User: The target is a Nudix hydrolase domain-containing protein from Eurotiales.

Target sequence: MHTDKLLTFSDQFVISCGTISVDIPKQKVLLLHSHDRGVVVLPKGRKNRGESLESAAVRETIEETGYSCDLLPHMAPVKAPLSSHADQSDVPPSDGPHTEPIAVQQWVYPDGVRKLIFWFLGVADSTETPNVPVEDGEVFEARWHSFGEAGQELSFPEDRMLVEKAVEIVQTLGA

Starting nanobody, numbered sequentially like the target: QVQLVESGGGLVQPGRSLRLSCAASGYILEYGTVAWYRQAPGKQRELVASIRTDGVLKYADSVKGRFTISRDNGKNTVYLQMNSLKPEDTAVYYCNVGRGLYWGQGTQVTVSS

A model of the two together, with the target as the first chain:
Amino acid sequence: MHTDKLLTFSDQFVISCGTISVDIPKQKVLLLHSHDRGVVVLPKGRKNRGESLESAAVRETIEETGYSCDLLPHMAPVKAPLSSHADQSDVPPSDGPHTEPIAVQQWVYPDGVRKLIFWFLGVADSTETPNVPVEDGEVFEARWHSFGEAGQELSFPEDRMLVEKAVEIVQTLGA
Amino acid sequence: QVQLVESGGGLVQPGRSLRLSCAASGYILEYGTVAWYRQAPGKQRELVASIRTDGVLKYADSVKGRFTISRDNGKNTVYLQMNSLKPEDTAVYYCNVGRGLYWGQGTQVTVSS
């Protein structure tokens, strides 16, 4: 097998960011019910120019669900190195919790445009009153679901895989 | 490794001011709820002030109007400006991020006449 290289210029891709946001004490995950589309999905949206991936993931979750969410530090294995400027000793940095994306998902539209979706773990409090429930032209209803019921509620298999991975990571933190 | 280091505590007279700082590494404070808690001897740790990722501020009733929480994202640092200090503000002050996930070691504030 040889390296398969793909180049996509800026007019042929978009970057989106989203979260799998959980209430750890309540063992619930935050999902969006789209009445217009008849689907249940995870919160996500497009990154603005000059915005970090992390900022976009948090902002889109707040905007779409109305819940304040934090990025959740976790121990999932990652290929991302520690900062090249962080090691100021001869001792290698120890593995520790991080907030790197747990997944990148790609959609390829019929016109060849690619959407890259970076998925982060988040935490939120299901008992808070949501602040901003609705965005332009689209009606979402944010609902909390138990970890066990979320898979049945989600409309797409990739979203089910994302939630399953998130639950696995969260439950390992509790061990 | 997430590390929170508090500073700025000390011994002060009633009515004076202190500014506490909490510098974070291993976590970008912009992406988390940041908070100050305090614990007086023999008492439970209590929330003093917090700032959520959506910008909502919360203060304990006992400190409203006297304390101000703020965040400098460029320095990855959270502050607690404490004005009009009273003896009942005497406690160890802890910085917290991630809704209780990470805690600093604390800084002592003592207010005595």
């Amino acid at each position: 097998m040889h390296t398969d290289k793909l180049l996509t210029f800026s007019d042929q891709f978009v970057i989106s960011c989203g979260t799998i946001s959980v209430d750890i004490p309540k063992q619930k995950v935050l999902l969006l019910h789209s009445h217009d589309r008849g689907v249940v999905v995870l919160p996500k949206g497009r990154k603005n120019r000059g915005e970090s991936l992390e900022s976009a993931a948090v902002r889109e979750t707040i905007e779409e669900t109305g819940y304040s969410c934090d990025l959740l530090p976790h121990m999932a294995p990652v290929k991302a190195p520690l900062s090249s400027h962080a090691d100021q000793s001869d001792v290698p940095p120890s593995d520790g919790p991080h907030t790197e994306p747990i997944a990148v998902q790609q959609w390829v539209y019929p016109d060849g445009v690619r959407k890259l979706i970076f998925w982060f773990l988040g935490v939120a409090d299901s008992t808070e009153t949501p602040n901003v429930p609705v965005e332009d032209g689209e009606v979402f209803e944010a609902r909390w679901h138990s970890f066990g019921e979320a898979g049945q509620e989600l409309s797409f298999p990739e979203d089910r895989m994302l939630v399953e991975k998130a639950v696995e990571i969260v439950q390992t933190l509790g061990a | 490794q997430v590390q929170l280091v508090e500073s700025g505590g000390g011994l002060v007279q009633p009515g004076r001011s202190l500014r506490l700082s909490c510098a974070a590494s291993g976590y970008i404070l912009e992406y988390g709820t940041v908070a100050w808690y305090r614990q007086a001897p023999g008492k439970q740790r209590e929330l003093v002030a917090s700032i959520r990722t959506d910008g909502v501020l919360k203060y304990a009733d006992s400190v409203k109007g006297r304390f101000t929480i703020s965040r400098d994202n460029g320095k990855n640092t959270v502050y607690l400006q404490m004005n009009s200090l009273k003896p009942e503000d005497t406690a160890v002050y802890y910085c917290n991020v991630g809704r209780g996930l990470y805690w600093g070691q604390g800084t002592q504030v003592t207010v005595s006449s």

Expert: All structures and binding effects here are computed predictions, not measurements.

User: The first step is L101A, in the binder's CDR3, where leucine grazes the target's Leu72 and Pro73. Gain, loss or no change?

Expert: A predicted loss. Ala101 makes no stable contact, although the binder's Val2 now meets Pro73. Alanine may be too small for this nonpolar edge.

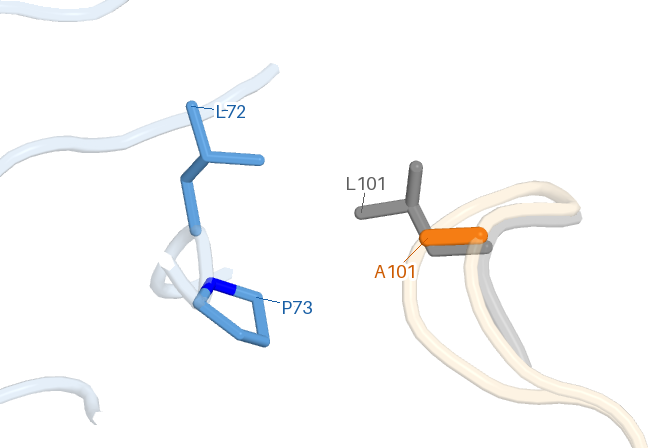
L101A beside target Leu72 and Pro73, with the old side chain gray, the new one orange and target residues blue. Each close-up shows one of several predicted models, with close polar atoms joined by dashes; the description keeps to bonds found in a majority of the models.

User: CDR1's Thr33 hydrogen-bonds to the target's Asp70 through its backbone and side chain. Does T33H sacrifice binding strength?

Expert: Yes, predicted strength falls sharply. The complex can no longer be modelled with confidence, so any new contacts are unknown. A bulky ring probably cannot fit where the small hydroxyl meets Asp70.

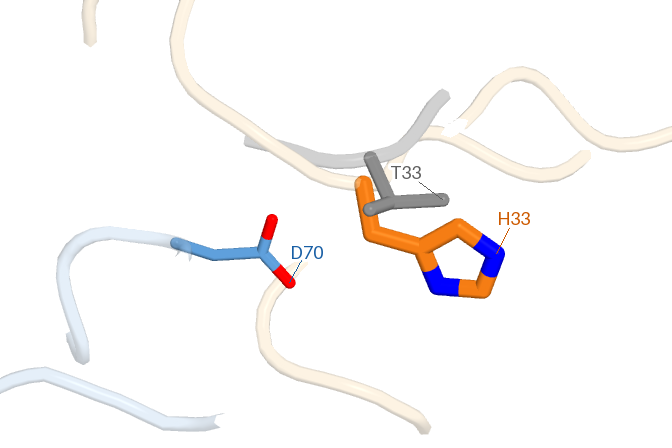
T33H beside target Asp70.

User: CDR3's Arg99 forms salt bridges with the target's Asp70 and Glu128 and hydrogen-bonds to its Ser68 backbone. Does R99L weaken binding?

Expert: Yes, it is predicted to. Leu99 rests against the target's Val123 and Ala124, and the binder's Asp54 loses contact too. Nonpolar packing seems a poor replacement for a positive charge between acidic residues.

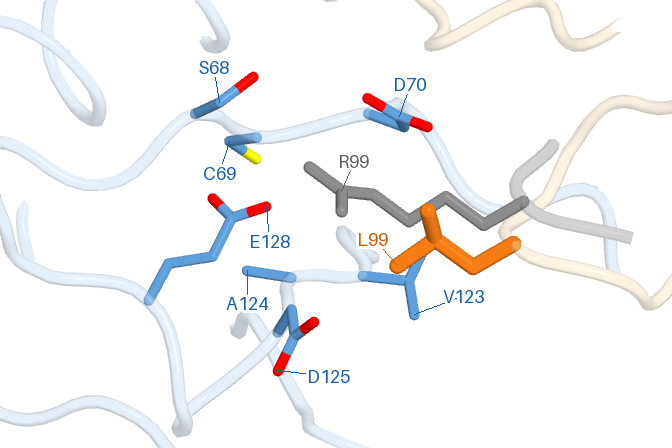
R99L with target Ser68, Asp70, Val123, Ala124 and Glu128.

User: CDR2's Thr53 hydrogen-bonds to the target's Ser68 and Cys69 backbone and touches Asp70. Is T53Q a gain-of-affinity substitution?

Expert: No, it reduces predicted affinity. Gln53 trades those bonds for contact with the target's Val58, and the backbone bond between binder Tyr31 and target Leu71 disappears. Glutamine is likely too long for this close polar fit.

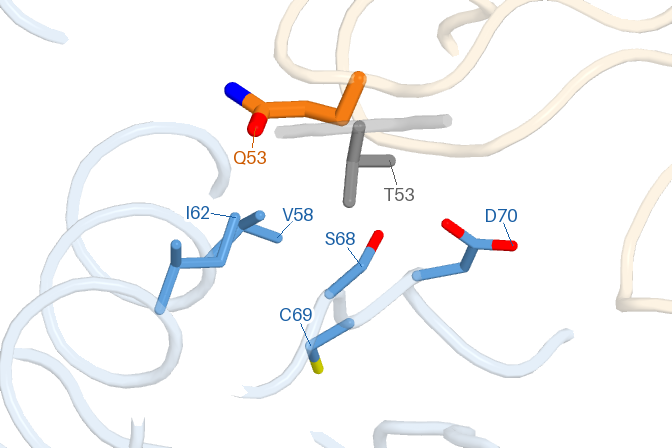
T53Q with target Val58, Ser68, Cys69 and Asp70.

User: CDR1's Tyr31 hydrogen-bonds to the target's Ser52, lies against Glu54, Ser55 and Leu71, and pairs backbones with Leu71. Gain, loss or no change from Y31T?

Expert: A predicted gain, making this the new parent. Thr31 keeps the backbone pairing and touches Glu54, Val58 and Leu71. The binder's Ile28 now reaches Glu54, and its Glu30 hydrogen-bonds to Ser55. Removing the ring may let the loop settle against the target's helix.

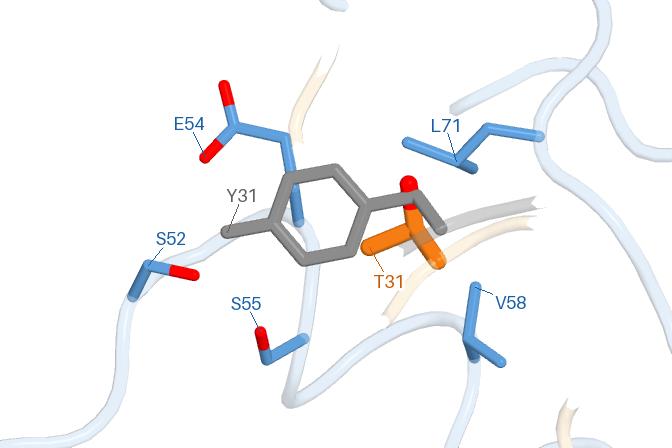
Y31T with target Ser52, Glu54, Ser55, Val58 and Leu71.

User: CDR3's Tyr102 leans on the target's Pro73. Does Y102I sacrifice binding strength?

Expert: No, modelled strength improves, and Y102I joins Y31T in the parent. Ile102 still touches Pro73, and the binder's Tyr27 gains contact with target Leu71, while its Leu101 leaves Pro73. A compact aliphatic group may suit the proline better, though the contacts do not clearly explain the gain.

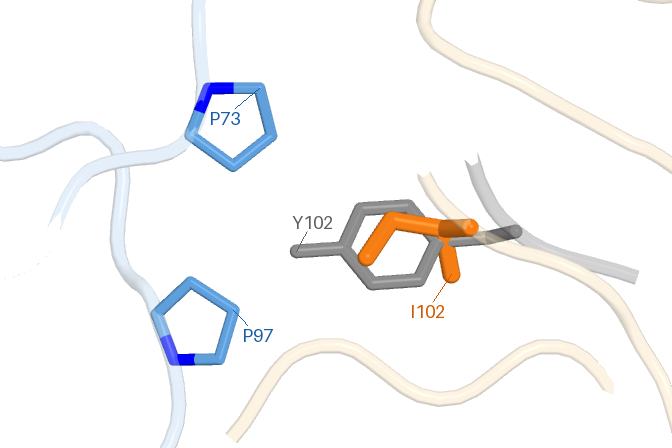
Y102I with target Pro73 and Pro97.

User: The parent's Thr31 touches the target's Glu54, Val58 and Leu71. Does the reversion T31Y weaken binding?

Expert: Yes, substantially, in the prediction. Tyrosine recovers its hydrogen bond to target Ser52, but the binder's Ile28 loses Glu54 and its Glu30 loses the bond to Ser55. The ring apparently costs its neighbors more than it contributes.

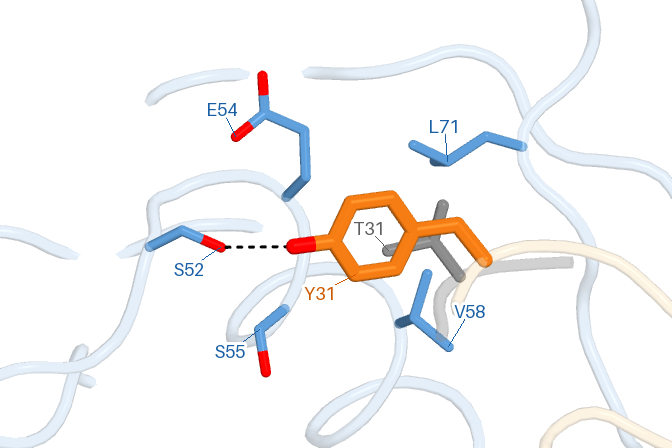
T31Y with target Ser52, Glu54, Ser55, Val58 and Leu71.

User: Is T31F, replacing that same threonine, a gain-of-affinity substitution?

Expert: No, computed affinity drops. Phe31 keeps threonine's contacts and adds target Ser55, but the binder's Glu30 again loses its hydrogen bond, and its Thr53 leaves Val58. Both aromatics trail threonine, which points to bulk as the problem.

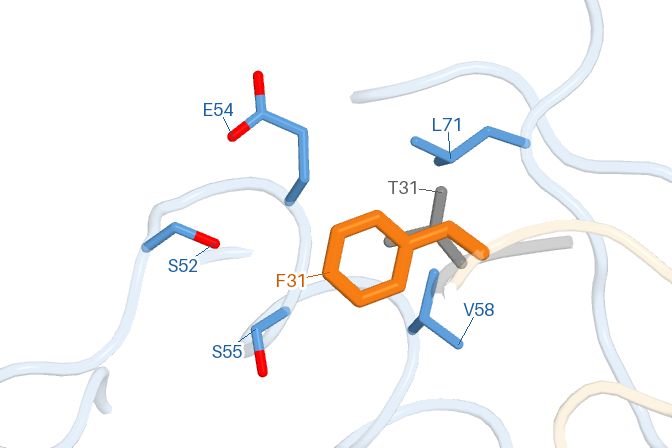
T31F with target Glu54, Ser55, Val58 and Leu71.

User: The parent's Thr53 touches the target's Val58, Cys69 and Asp70, hydrogen-bonding to Ser68 and the Cys69 backbone. Gain, loss or no change from T53S?

Expert: Essentially no predicted change, so threonine stays. Ser53 retains only the Cys69 bond, while the binder's Arg52 swaps its salt bridge to Glu128 for a hydrogen bond to Ser68. Given the glutamine result, a small hydroxyl reaching Cys69 may be what matters.

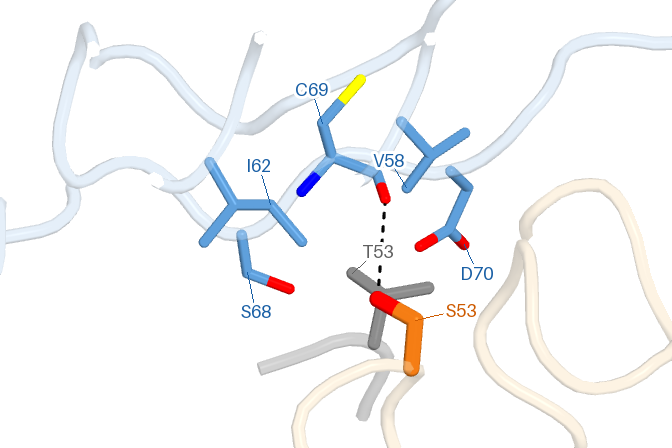
T53S with target Val58, Ser68, Cys69 and Asp70.

User: CDR1's Gly26 only brushes the target's Thr99. Does G26H sacrifice binding strength?

Expert: Yes, a large loss is predicted. His26 finds no lasting partner, and neighboring Tyr27 loses its hold on the target's Leu71 and Pro73. Glycine may allow a backbone shape that positions that tyrosine.

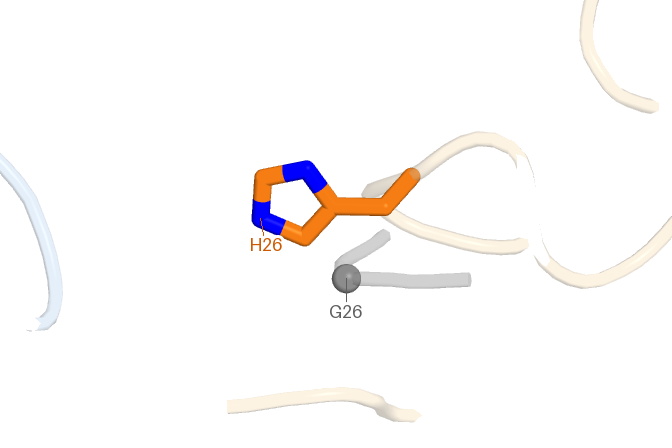
G26H, with no target residue close enough to draw.

User: CDR2's Arg52 touches the target's Ser68 and forms a salt bridge with Glu128. Does R52G weaken binding?

Expert: Yes, weaker binding is expected. Gly52 makes no sustained contact, and the binder's Asp54 slips off target Ile62. Losing the charge likely contributes, and glycine may also loosen the loop.

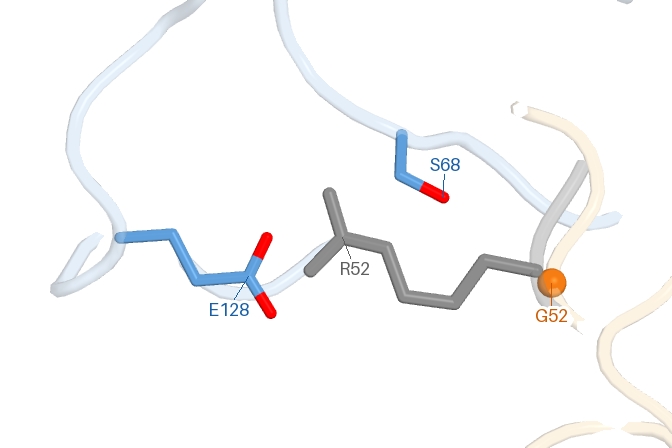
R52G with target Ser68 and Glu128.

User: CDR3's Gly98 has only marginal contact with the target's Asp70. Is G98V a gain-of-affinity substitution?

Expert: Yes, predicted affinity improves, and the parent now carries Y31T+G98V+Y102I. Val98 sits against the target's Pro73 with no other contacts changing. It probably fills space that glycine leaves empty beside the nonpolar ring.

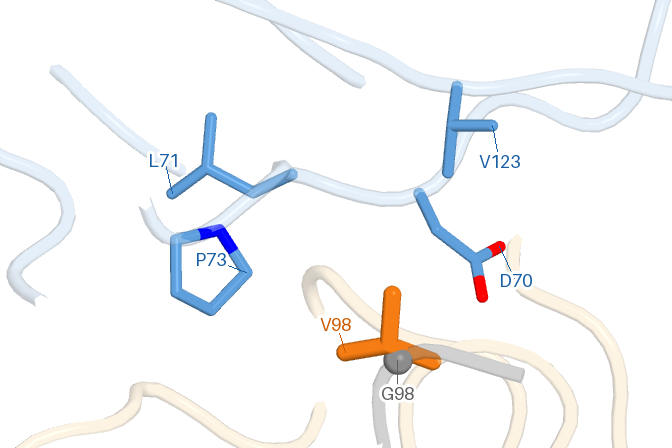
G98V with target Asp70, Leu71, Pro73 and Val123.

User: The parent's Arg99 still bridges the target's Asp70 and Glu128 and bonds to the Ser68 backbone. Gain, loss or no change from R99F?

Expert: A modelled loss. Phe99 touches Asp70 but cannot supply those polar interactions, and the binder's Leu101 takes over from Val98 at Pro73. As with leucine, this acidic patch appears to prefer a positive charge.

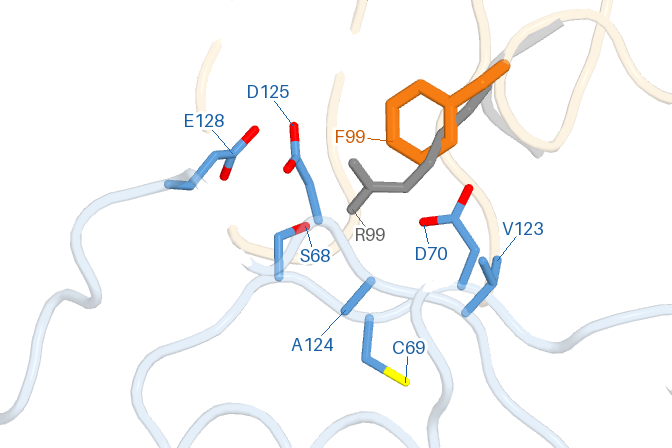
R99F with target Ser68, Asp70 and Glu128.

User: The parent's Leu101 lightly contacts the target's Leu72 and Pro73. Does L101V sacrifice binding strength?

Expert: No, predicted strength is about the same, and leucine stays. Val101 has no consistent contact, but the binder's Val98 reaches Leu72 and its Arg99 gains a hydrogen bond to Ser68. Alanine also lacks contact yet fares worse, so a branched side chain may help indirectly, by supporting the loop.

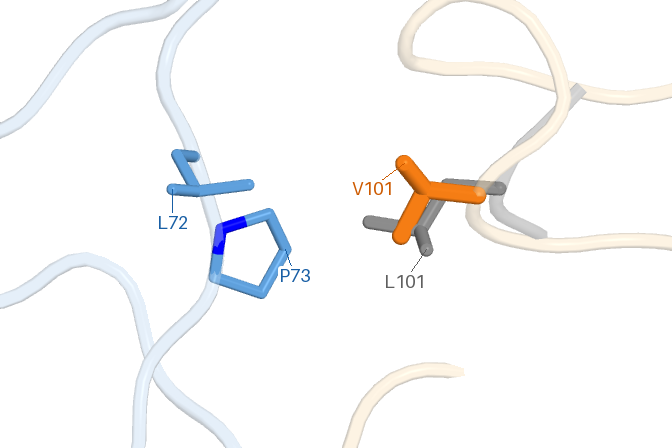
L101V with target Leu72 and Pro73.

User: CDR1's Ile28 lies against the target's Glu54. Does I28V weaken binding?

Expert: No, computed binding looks unaffected, and the parent keeps isoleucine. Val28 holds the same contact, and the binder's Leu101 meets target Pro73. The extra carbon seems dispensable.

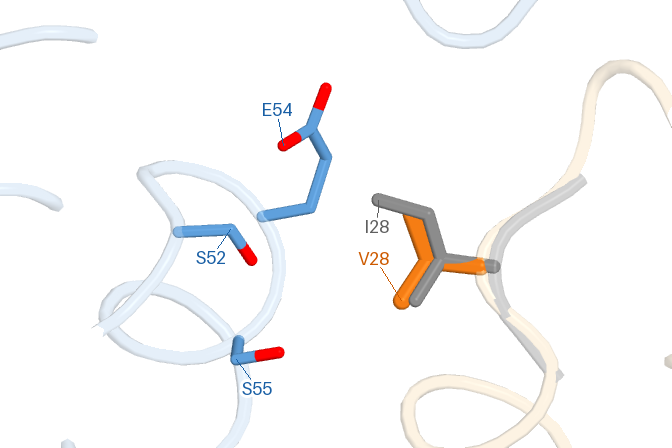
I28V with target Ser52, Glu54 and Ser55.

User: The parent's Arg52 pairs with the target's Glu128. Is R52K a gain-of-affinity substitution?

Expert: No, predicted affinity is roughly unchanged, so arginine stays. Lys52 preserves the salt bridge and touches target Ser68. Set beside glycine, this suggests that either long, positive side chain serves.

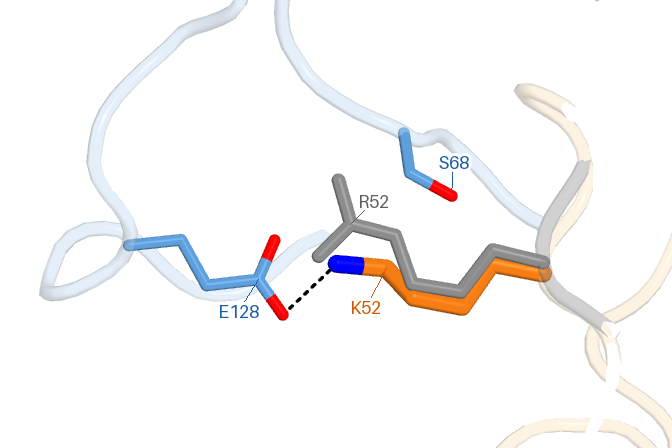
R52K with target Ser68 and Glu128.

User: Which design is best overall, and what does this target want?

Expert: The best is Y31T+G98V+Y102I, with a confidently modelled interface and far better predicted binding than the start.

Final sequence: QVQLVESGGGLVQPGRSLRLSCAASGYILETGTVAWYRQAPGKQRELVASIRTDGVLKYADSVKGRFTISRDNGKNTVYLQMNSLKPEDTAVYYCNVVRGLIWGQGTQVTVSS

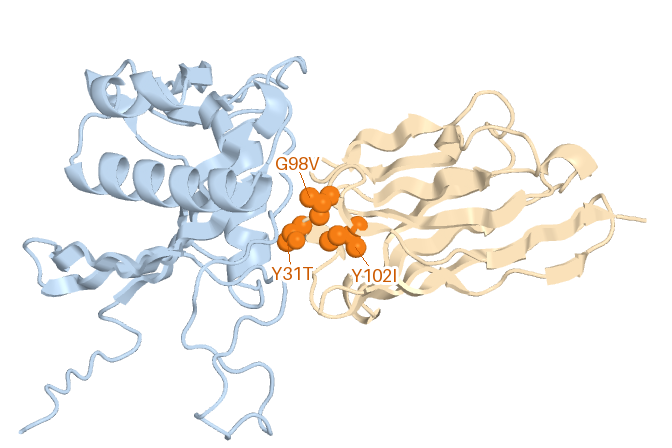
The final complex, with the target pale blue, the binder pale orange and side chains that differ from the start as orange spheres.

The predictions favor a binder that grips the target's loop from Ser68 to Pro73. On its polar side, they favor binder Thr33 against Asp70, threonine or serine at 53 against the Cys69 backbone, Arg99 between Asp70 and Glu128, and arginine or lysine at 52 near Glu128.

Around the target's Pro73, they favor branched aliphatic residues: binder Val98, Ile102, and leucine or valine at 101. In CDR1, they favor Gly26 beside Tyr27, which holds target Leu71 and Pro73, and a compact Thr31, which appears to let Glu30 and isoleucine or valine at 28 reach the target's helix.

They disfavor histidine at binder positions 26 and 33, aromatics at 31, glutamine at 53, hydrophobic replacements for Arg99, and shrinking 52 to glycine or 101 to alanine.